Researcher: An exposed phenylalanine on a loop marks this site on the intracellular sulfur oxidation DsrE/DsrF family protein from Hyphomicrobiales.

The target sequence is: MKRNLAACAMACIHLAITIPLSTPALAQDLNASGLHIDVPVKVRDSRVAFNMDHLAFNGDQSIGLTYMQLMLKNYRASGAKLEIIAVFHGAIGYLLLDDAAYNRARKTNRGNPYKDEILDLQKQGVRFEECGQTARNNGWVNADLIPGVLVNSGANLRLVQLQQDGFAEIHP

The starting minibinder is: GLSPRLADRVDDLIEAIRQGDVAEEMLQVLKAAKSAEAVEAVARVLEREVGEDAARNFLRQAREFRRQQ

Backbone model:
Amino acid sequence: MKRNLAACAMACIHLAITIPLSTPALAQDLNASGLHIDVPVKVRDSRVAFNMDHLAFNGDQSIGLTYMQLMLKNYRASGAKLEIIAVFHGAIGYLLLDDAAYNRARKTNRGNPYKDEILDLQKQGVRFEECGQTARNNGWVNADLIPGVLVNSGANLRLVQLQQDGFAEIHP
Amino acid sequence: GLSPRLADRVDDLIEAIRQGDVAEEMLQVLKAAKSAEAVEAVARVLEREVGEDAARNFLRQAREFRRQQ
Repeated sequence: MKRNLAACAMACIHLAITIPLSTPALAQDLNASGLHIDVPVKVRDSRVAFNMDHLAFNGDQSIGLTYMQLMLKNYRASGAKLEIIAVFHGAIGYLLLDDAAYNRARKTNRGNPYKDEILDLQKQGVRFEECGQTARNNGWVNADLIPGVLVNSGANLRLVQLQQDGFAEIHP
Repeated sequence: GLSPRLADRVDDLIEAIRQGDVAEEMLQVLKAAKSAEAVEAVARVLEREVGEDAARNFLRQAREFRRQQ
């Protein structure tokens, strides 16, 4: 008696999904230019604190704001999530002033020429914080700051807290 | 005249001139003043706020900076 039929098969369809790793288009462009990258950086979901404490410009561009723009672009291209908290204190603290307070602090009538870039970075999710001690030392109040700028109780302790919370730090 | 950002860098340069240490502020103004019109506008502000010698010195440095670019 033969009973061996049933074995067919069910061929299971073991669908092995191989997901190729793909190089971002920007990295391929660098390699095509004859430059070889020996230490590639894999971009992952990140939290980054910017320690903004001195007058760092390249021509009329803020180096720190430029770095934030570049990081947002790179993370969008990679698909990784990026959280930026920018902590302003010291000599650069005036950069977060709204137009009226900027004019008073800088003795000008032009408003804050960096305000629109800061507002655009806020729309991209960057959180800007003014050091409360810097504000106190200069006689600034919350209403003097660009809308959406937050005041922390002190930049140095805030930066320690952010590192303890897992933020990497960039100091431009 | 000046764009608002260039004007802000010029204000830093004016203060640096008054303090006697201008190398960094001058460089940033030279980098930011990208047209002949901007260079002339900076020179006019420097002449008004500091004096004719500061304006001439700026114009000389702007010529040299552009030649080296």

How are mutations judged?

Modeller: Every structure and every effect on binding is computed from a model of the interface, not measured. Each round is compared with the reference, the best design so far.

Researcher: Take A7Q. The binder's Ala7, on helix 1, rests against the target's Arg110.

Modeller: Predicted affinity falls, so the reference stays. The variant has no reliable placement, which leaves the cause unclear.

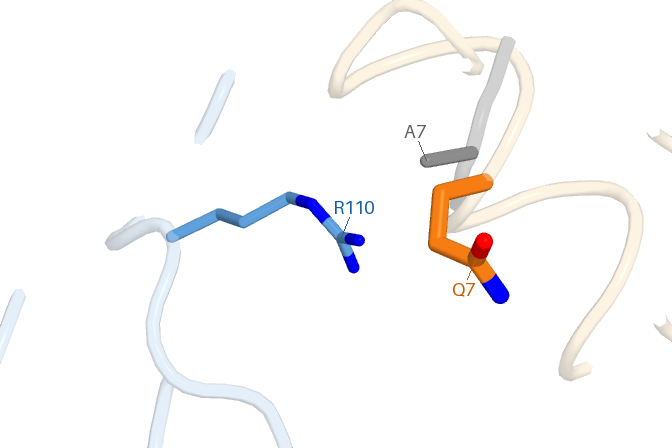
A7Q beside target Arg110, with the old side chain gray, the new one orange and the target blue. These views use one predicted model apiece and draw its polar contacts as dashes; the discussion ignores those that don't recur across predictions.

Researcher: What about R5E with Q28S? Binder Arg5 lies against target Asp60, Pro113 and Tyr114, hydrogen-bonds to the Pro113 backbone and forms a salt bridge with Glu117. Binder Gln28, on helix 2, touches target Phe57 and bonds to the Gly59 backbone.

Modeller: The pair is predicted to bind much more weakly and is dropped. Its contacts are uncertain. Glutamate may be repelled by the target's Asp60 and Glu117, but the two mutations' effects cannot be separated.

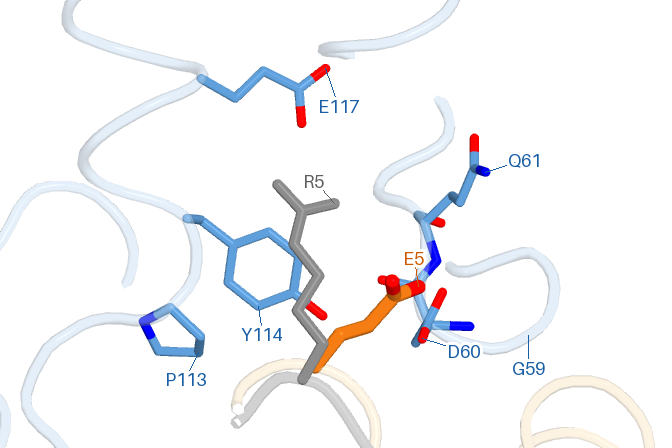
R5E laid onto the earlier pose, near target Asp60, Pro113, Tyr114 and Glu117.

Researcher: And D8R with D11L? Binder Asp8 hydrogen-bonds to target Tyr102, touches Pro113 and pairs with Arg106 and Arg110. Binder Asp11 also pairs with Arg110.

Modeller: This is a far poorer predicted binder, with no dependable pose. Removing two acids and adding a positive charge beside the target's arginines plausibly turns attraction into repulsion.

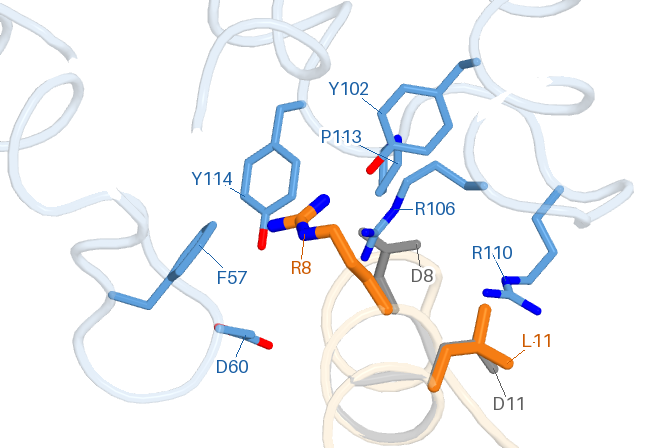
D8R and D11L laid onto the earlier pose, near target Tyr102, Arg106 and Arg110.

Researcher: R5F changes only the arginine that reaches target Glu117. What happens?

Modeller: Predicted affinity falls steeply, and the reference stands. The geometry is unresolved, but a ring can supply neither the salt bridge nor the hydrogen bond, so bulk alone seems insufficient.

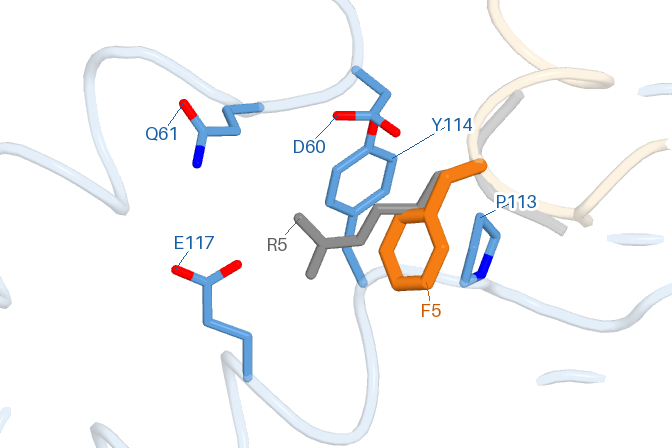
R5F among target Asp60, Pro113, Tyr114 and Glu117.

Researcher: How about D8S, replacing the acid between target Tyr102, Arg106 and Arg110?

Modeller: Predicted affinity is about the same, so it is not adopted. Ser8 keeps the Tyr102 hydrogen bond and makes a backbone-mediated one with Arg106, while binder Arg9 and Asp12 gain bonds to target Tyr94. These may offset the lost salt bridges.

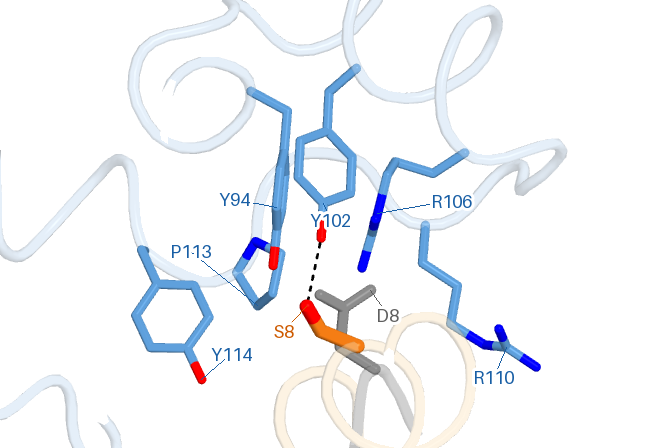
D8S with target Tyr94, Tyr102, Arg106 and Arg110.

Researcher: Suppose A7Q and D8S come together, changing two neighbours that both contact target Arg110.

Modeller: The design is predicted to bind about as tightly as the reference, which stays. Gln7 hydrogen-bonds to target Thr108 and Arg110, and Ser8 to Tyr102 and Arg106. Binder Asp11 loses its bridge to Arg110, but binder Leu2 and Pro4 now engage that arginine, and Arg5 bonds to the target's Asp60 backbone. Gains and losses apparently balance.

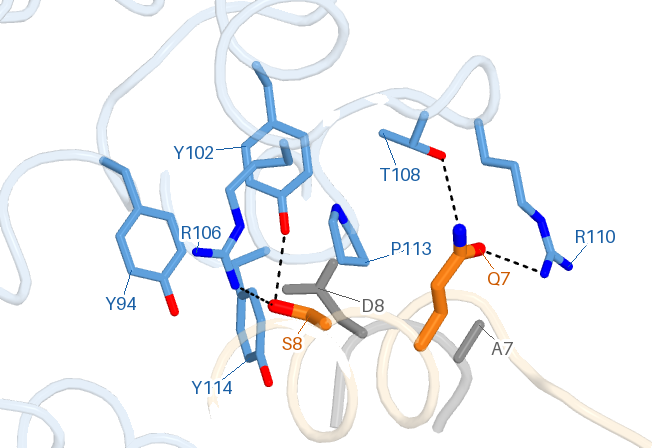
A7Q and D8S with target Tyr102, Arg106, Thr108 and Arg110.

Researcher: What does D8F do, in place of the aspartate held by target Tyr102 and the two arginines?

Modeller: It is expected to hurt badly, and no trustworthy pose emerges. Since serine is tolerated, the position probably needs a small polar group more than a charge.

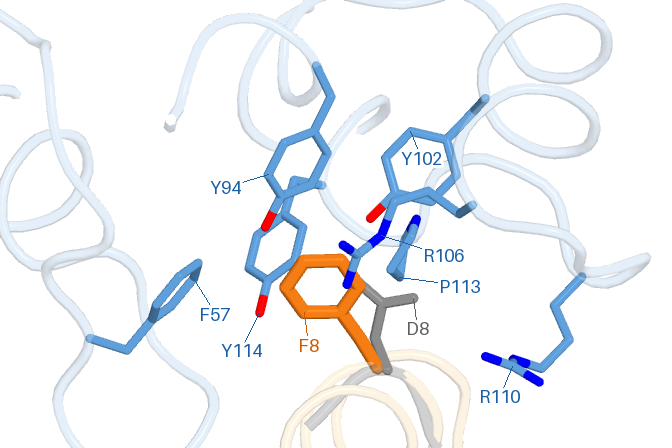
D8F laid onto the earlier pose, near target Tyr102, Arg106, Arg110 and Pro113.

Researcher: And P4L? Binder Pro4, early in helix 1, only grazes target Arg110 and Pro113.

Modeller: Predicted affinity hardly moves, and proline stays. Leu4 leans on Arg110, and binder Ala7 gains a backbone hydrogen bond to it, but these contacts seem to add little.

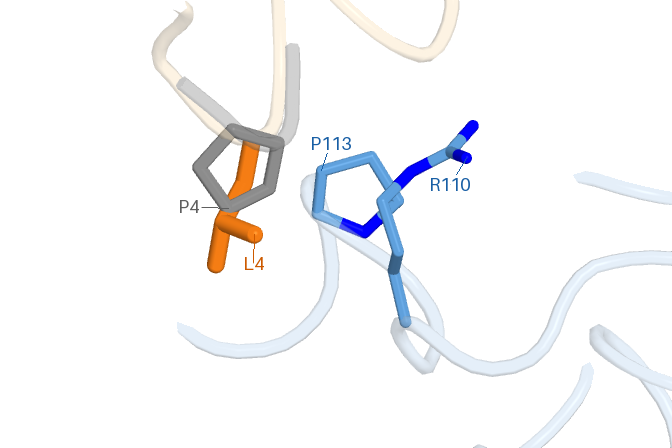
P4L beside target Arg110 and Pro113.

Researcher: Consider R9N. Binder Arg9 lies against target Phe57 and Asp60 and hydrogen-bonds to Tyr114, though it sits near the like-charged Arg106.

Modeller: Predicted affinity is far lower, so arginine remains. The variant cannot be placed reliably. Asparagine is probably too short for those contacts, a loss that outweighs any relief from repulsion.

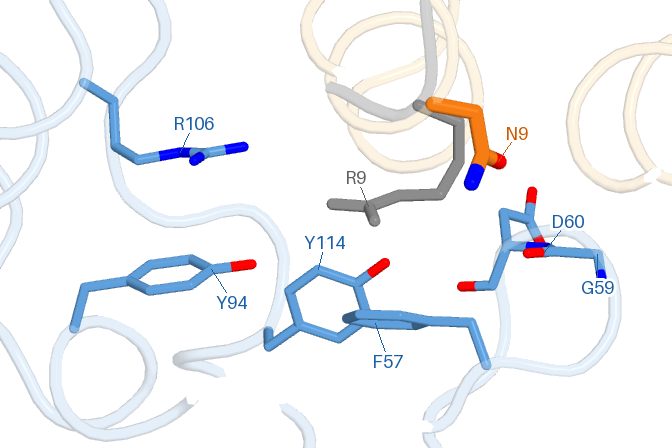
R9N laid onto the earlier pose, near target Phe57, Asp60, Arg106 and Tyr114.

Researcher: What of A7K with A32H? Binder Ala7 touches target Arg110, and Ala32, on helix 2, sits against target Gly59 and Asp60.

Modeller: Together they make a much poorer predicted binder, with uncertain contacts. Lysine might repel Arg110 and histidine might crowd the loop; either or both could be responsible.

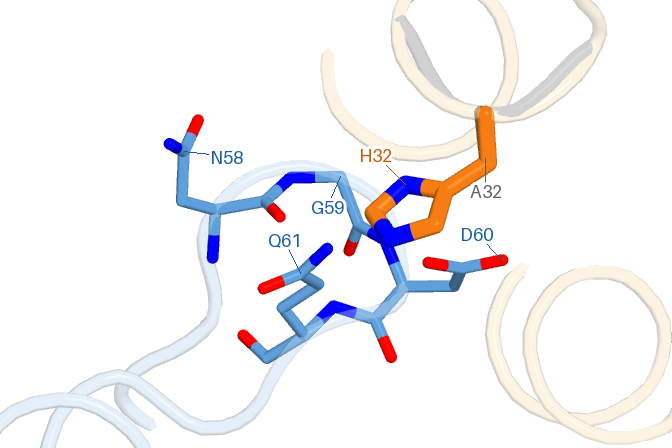
A32H laid onto the earlier pose, near target Asn58, Gly59, Asp60 and Gln61.

Researcher: Q28R replaces the glutamine lying along target Phe57 and Gly59. How does it fare?

Modeller: It is expected to make little difference and is not kept. Arg28 still touches both, and reaches target Leu55, bonding to that backbone instead of Gly59's. Binder Arg9 gains a bond to target Tyr94. Either long polar side chain appears to suit this loop.

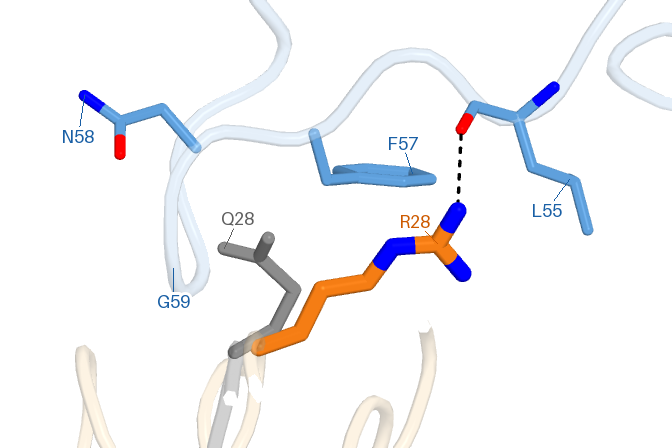
Q28R with target Leu55, Phe57 and Gly59.

Researcher: And A7T, at the alanine beside target Arg110?

Modeller: That design is predicted to bind more weakly. Thr7 still touches Arg110 and binder Arg9 gains a bond to target Tyr94, but binder Asp8 loses its Arg110 salt bridge. A larger neighbour may disturb that pairing.

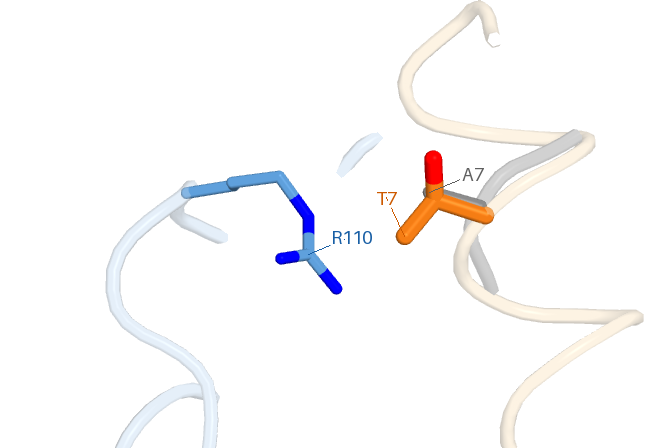
A7T beside target Arg110.

Researcher: Take R5I with K31Y. Binder Arg5 spans target Asp60, Pro113, Tyr114 and Glu117, while Lys31, on helix 2, hydrogen-bonds to target Asn58.

Modeller: Predicted affinity falls sharply, leaving the starting design as the reference. No clear pose emerges. Losing Arg5 could suffice, as R5F suggests, but the tyrosine's share is unknown.

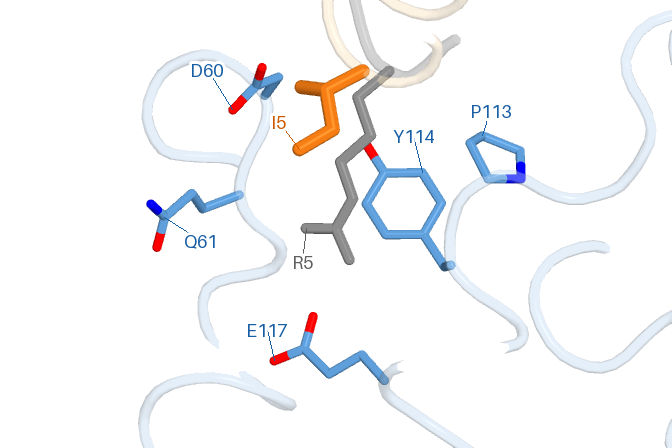
R5I laid onto the earlier pose, near target Asp60, Pro113, Tyr114 and Glu117.

Researcher: What about V22D? Binder Val22, on helix 2, makes no consistent contact with the target.

Modeller: It is predicted to bind much more tightly and becomes the reference. Asp22 has no lasting target contact either, so the contacts do not explain the gain. An acid near the start of a helix can stabilize it, but that is conjecture here.

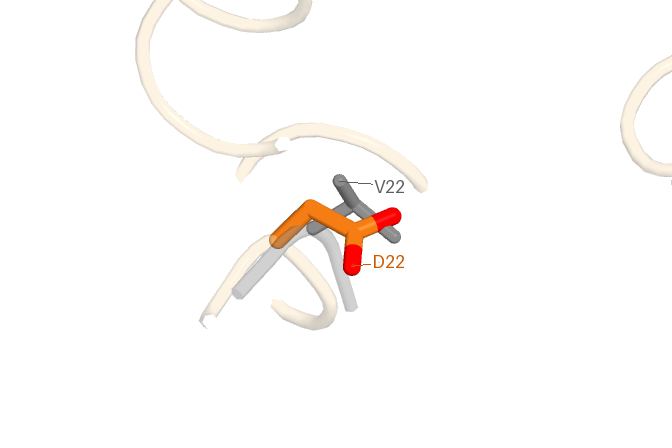
V22D on the binder, with no target residue close enough to be drawn.

Researcher: With Asp22 in place, what does A7Q do at the alanine touching target Arg110?

Modeller: Predicted affinity is lower, so it is set aside. Gln7 touches and hydrogen-bonds to Arg110, while binder Asp8 loses its bridge to that residue. As with threonine, the larger side chain may cost more than it supplies.

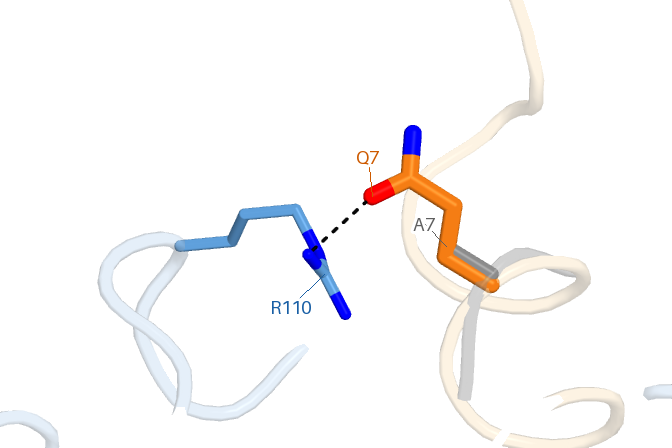
A7Q next to target Arg110.

Researcher: And K31N with E40R? Binder Lys31 bonds to target Asn58 and touches Gly59. Glu40, on binder helix 3, has no regular target partner.

Modeller: The pair is expected to hurt and is not kept. Asn31 retains both contacts, but binder Gln28 loses its hold on Gly59, and Asp8 its bridge to target Arg110. Those losses may explain the decline, though neither mutation is isolated.

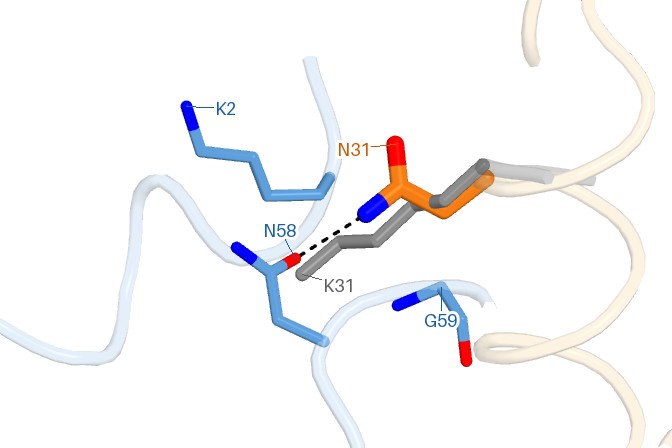
K31N with target Asn58 and Gly59.

Researcher: How does L6P fare? Binder Leu6, in helix 1, only grazes target Asp60.

Modeller: It is a far poorer predicted binder and is not kept. Its pose is uncertain, but proline probably distorts the binder helix carrying Arg5 and Arg9.

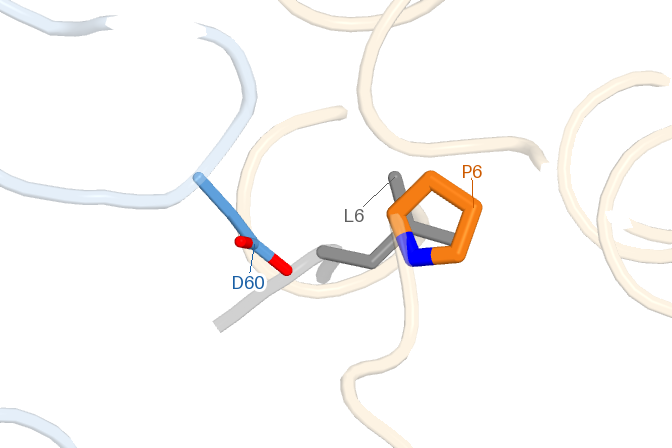
L6P laid onto the earlier pose, near target Asp60.

Researcher: What about A7Q with D8S on the V22D reference? Binder Ala7 touches target Arg110, and binder Asp8 contacts target Tyr102, Arg106, Arg110 and Pro113.

Modeller: Predicted affinity rises, and both are carried forward. Gln7 only brushes Arg110, while Ser8 hydrogen-bonds to Tyr102 and Arg106. Binder Asp11 loses its Arg110 bridge, but the binder's Leu2 gains a backbone bond to Arg110, its Arg5 bonds to the target's Asp60 backbone, and its Asp12 meets target Leu55. Since A7Q alone lowers predicted affinity, serine seems to change its cost, perhaps because no Asp8 bridge remains to disturb. D8S alone is untested on this reference, so glutamine's contribution is unknown.

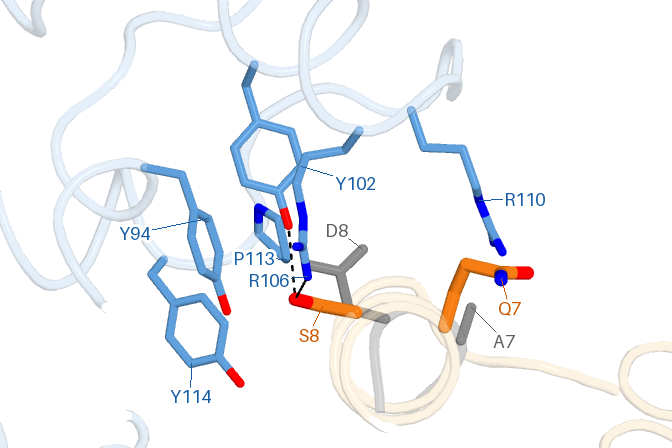
A7Q and D8S with target Tyr94, Tyr102, Arg106 and Arg110.

Researcher: Which design is best overall?

Modeller: The one carrying A7Q, D8S and V22D, predicted to bind far more tightly than the start, with a confidently modelled interface.

Its sequence is: GLSPRLQSRVDDLIEAIRQGDDAEEMLQVLKAAKSAEAVEAVARVLEREVGEDAARNFLRQAREFRRQQ

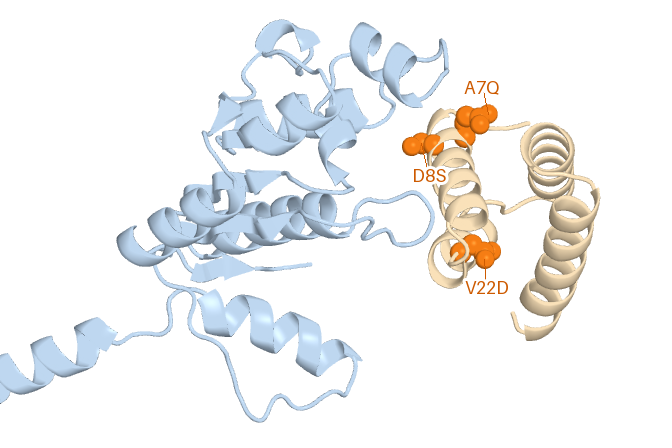
The whole final complex, with the target pale blue, the binder pale orange and the side chains changed by A7Q, D8S and V22D as orange spheres.

Researcher: What does this target want from a binder?

Modeller: The predictions favor an unbroken helix 1 with two arginines: Arg5 reaching target Asp60, Pro113, Tyr114 and Glu117, and Arg9 lying against target Phe57 and bonding to Tyr94 and Tyr114. They favor a small polar residue at position 8 for target Tyr102 and Arg106, and the best design keeps Asp12 paired with Arg106. On helix 2, a long polar side chain at 28, Lys31 and the small Ala32 follow the target's loop around Gly59, while aspartate is favored at 22 despite lacking a steady contact. They disfavor replacing either arginine, bulk at 8, proline at 6, and enlarging position 7 while Asp8 remains.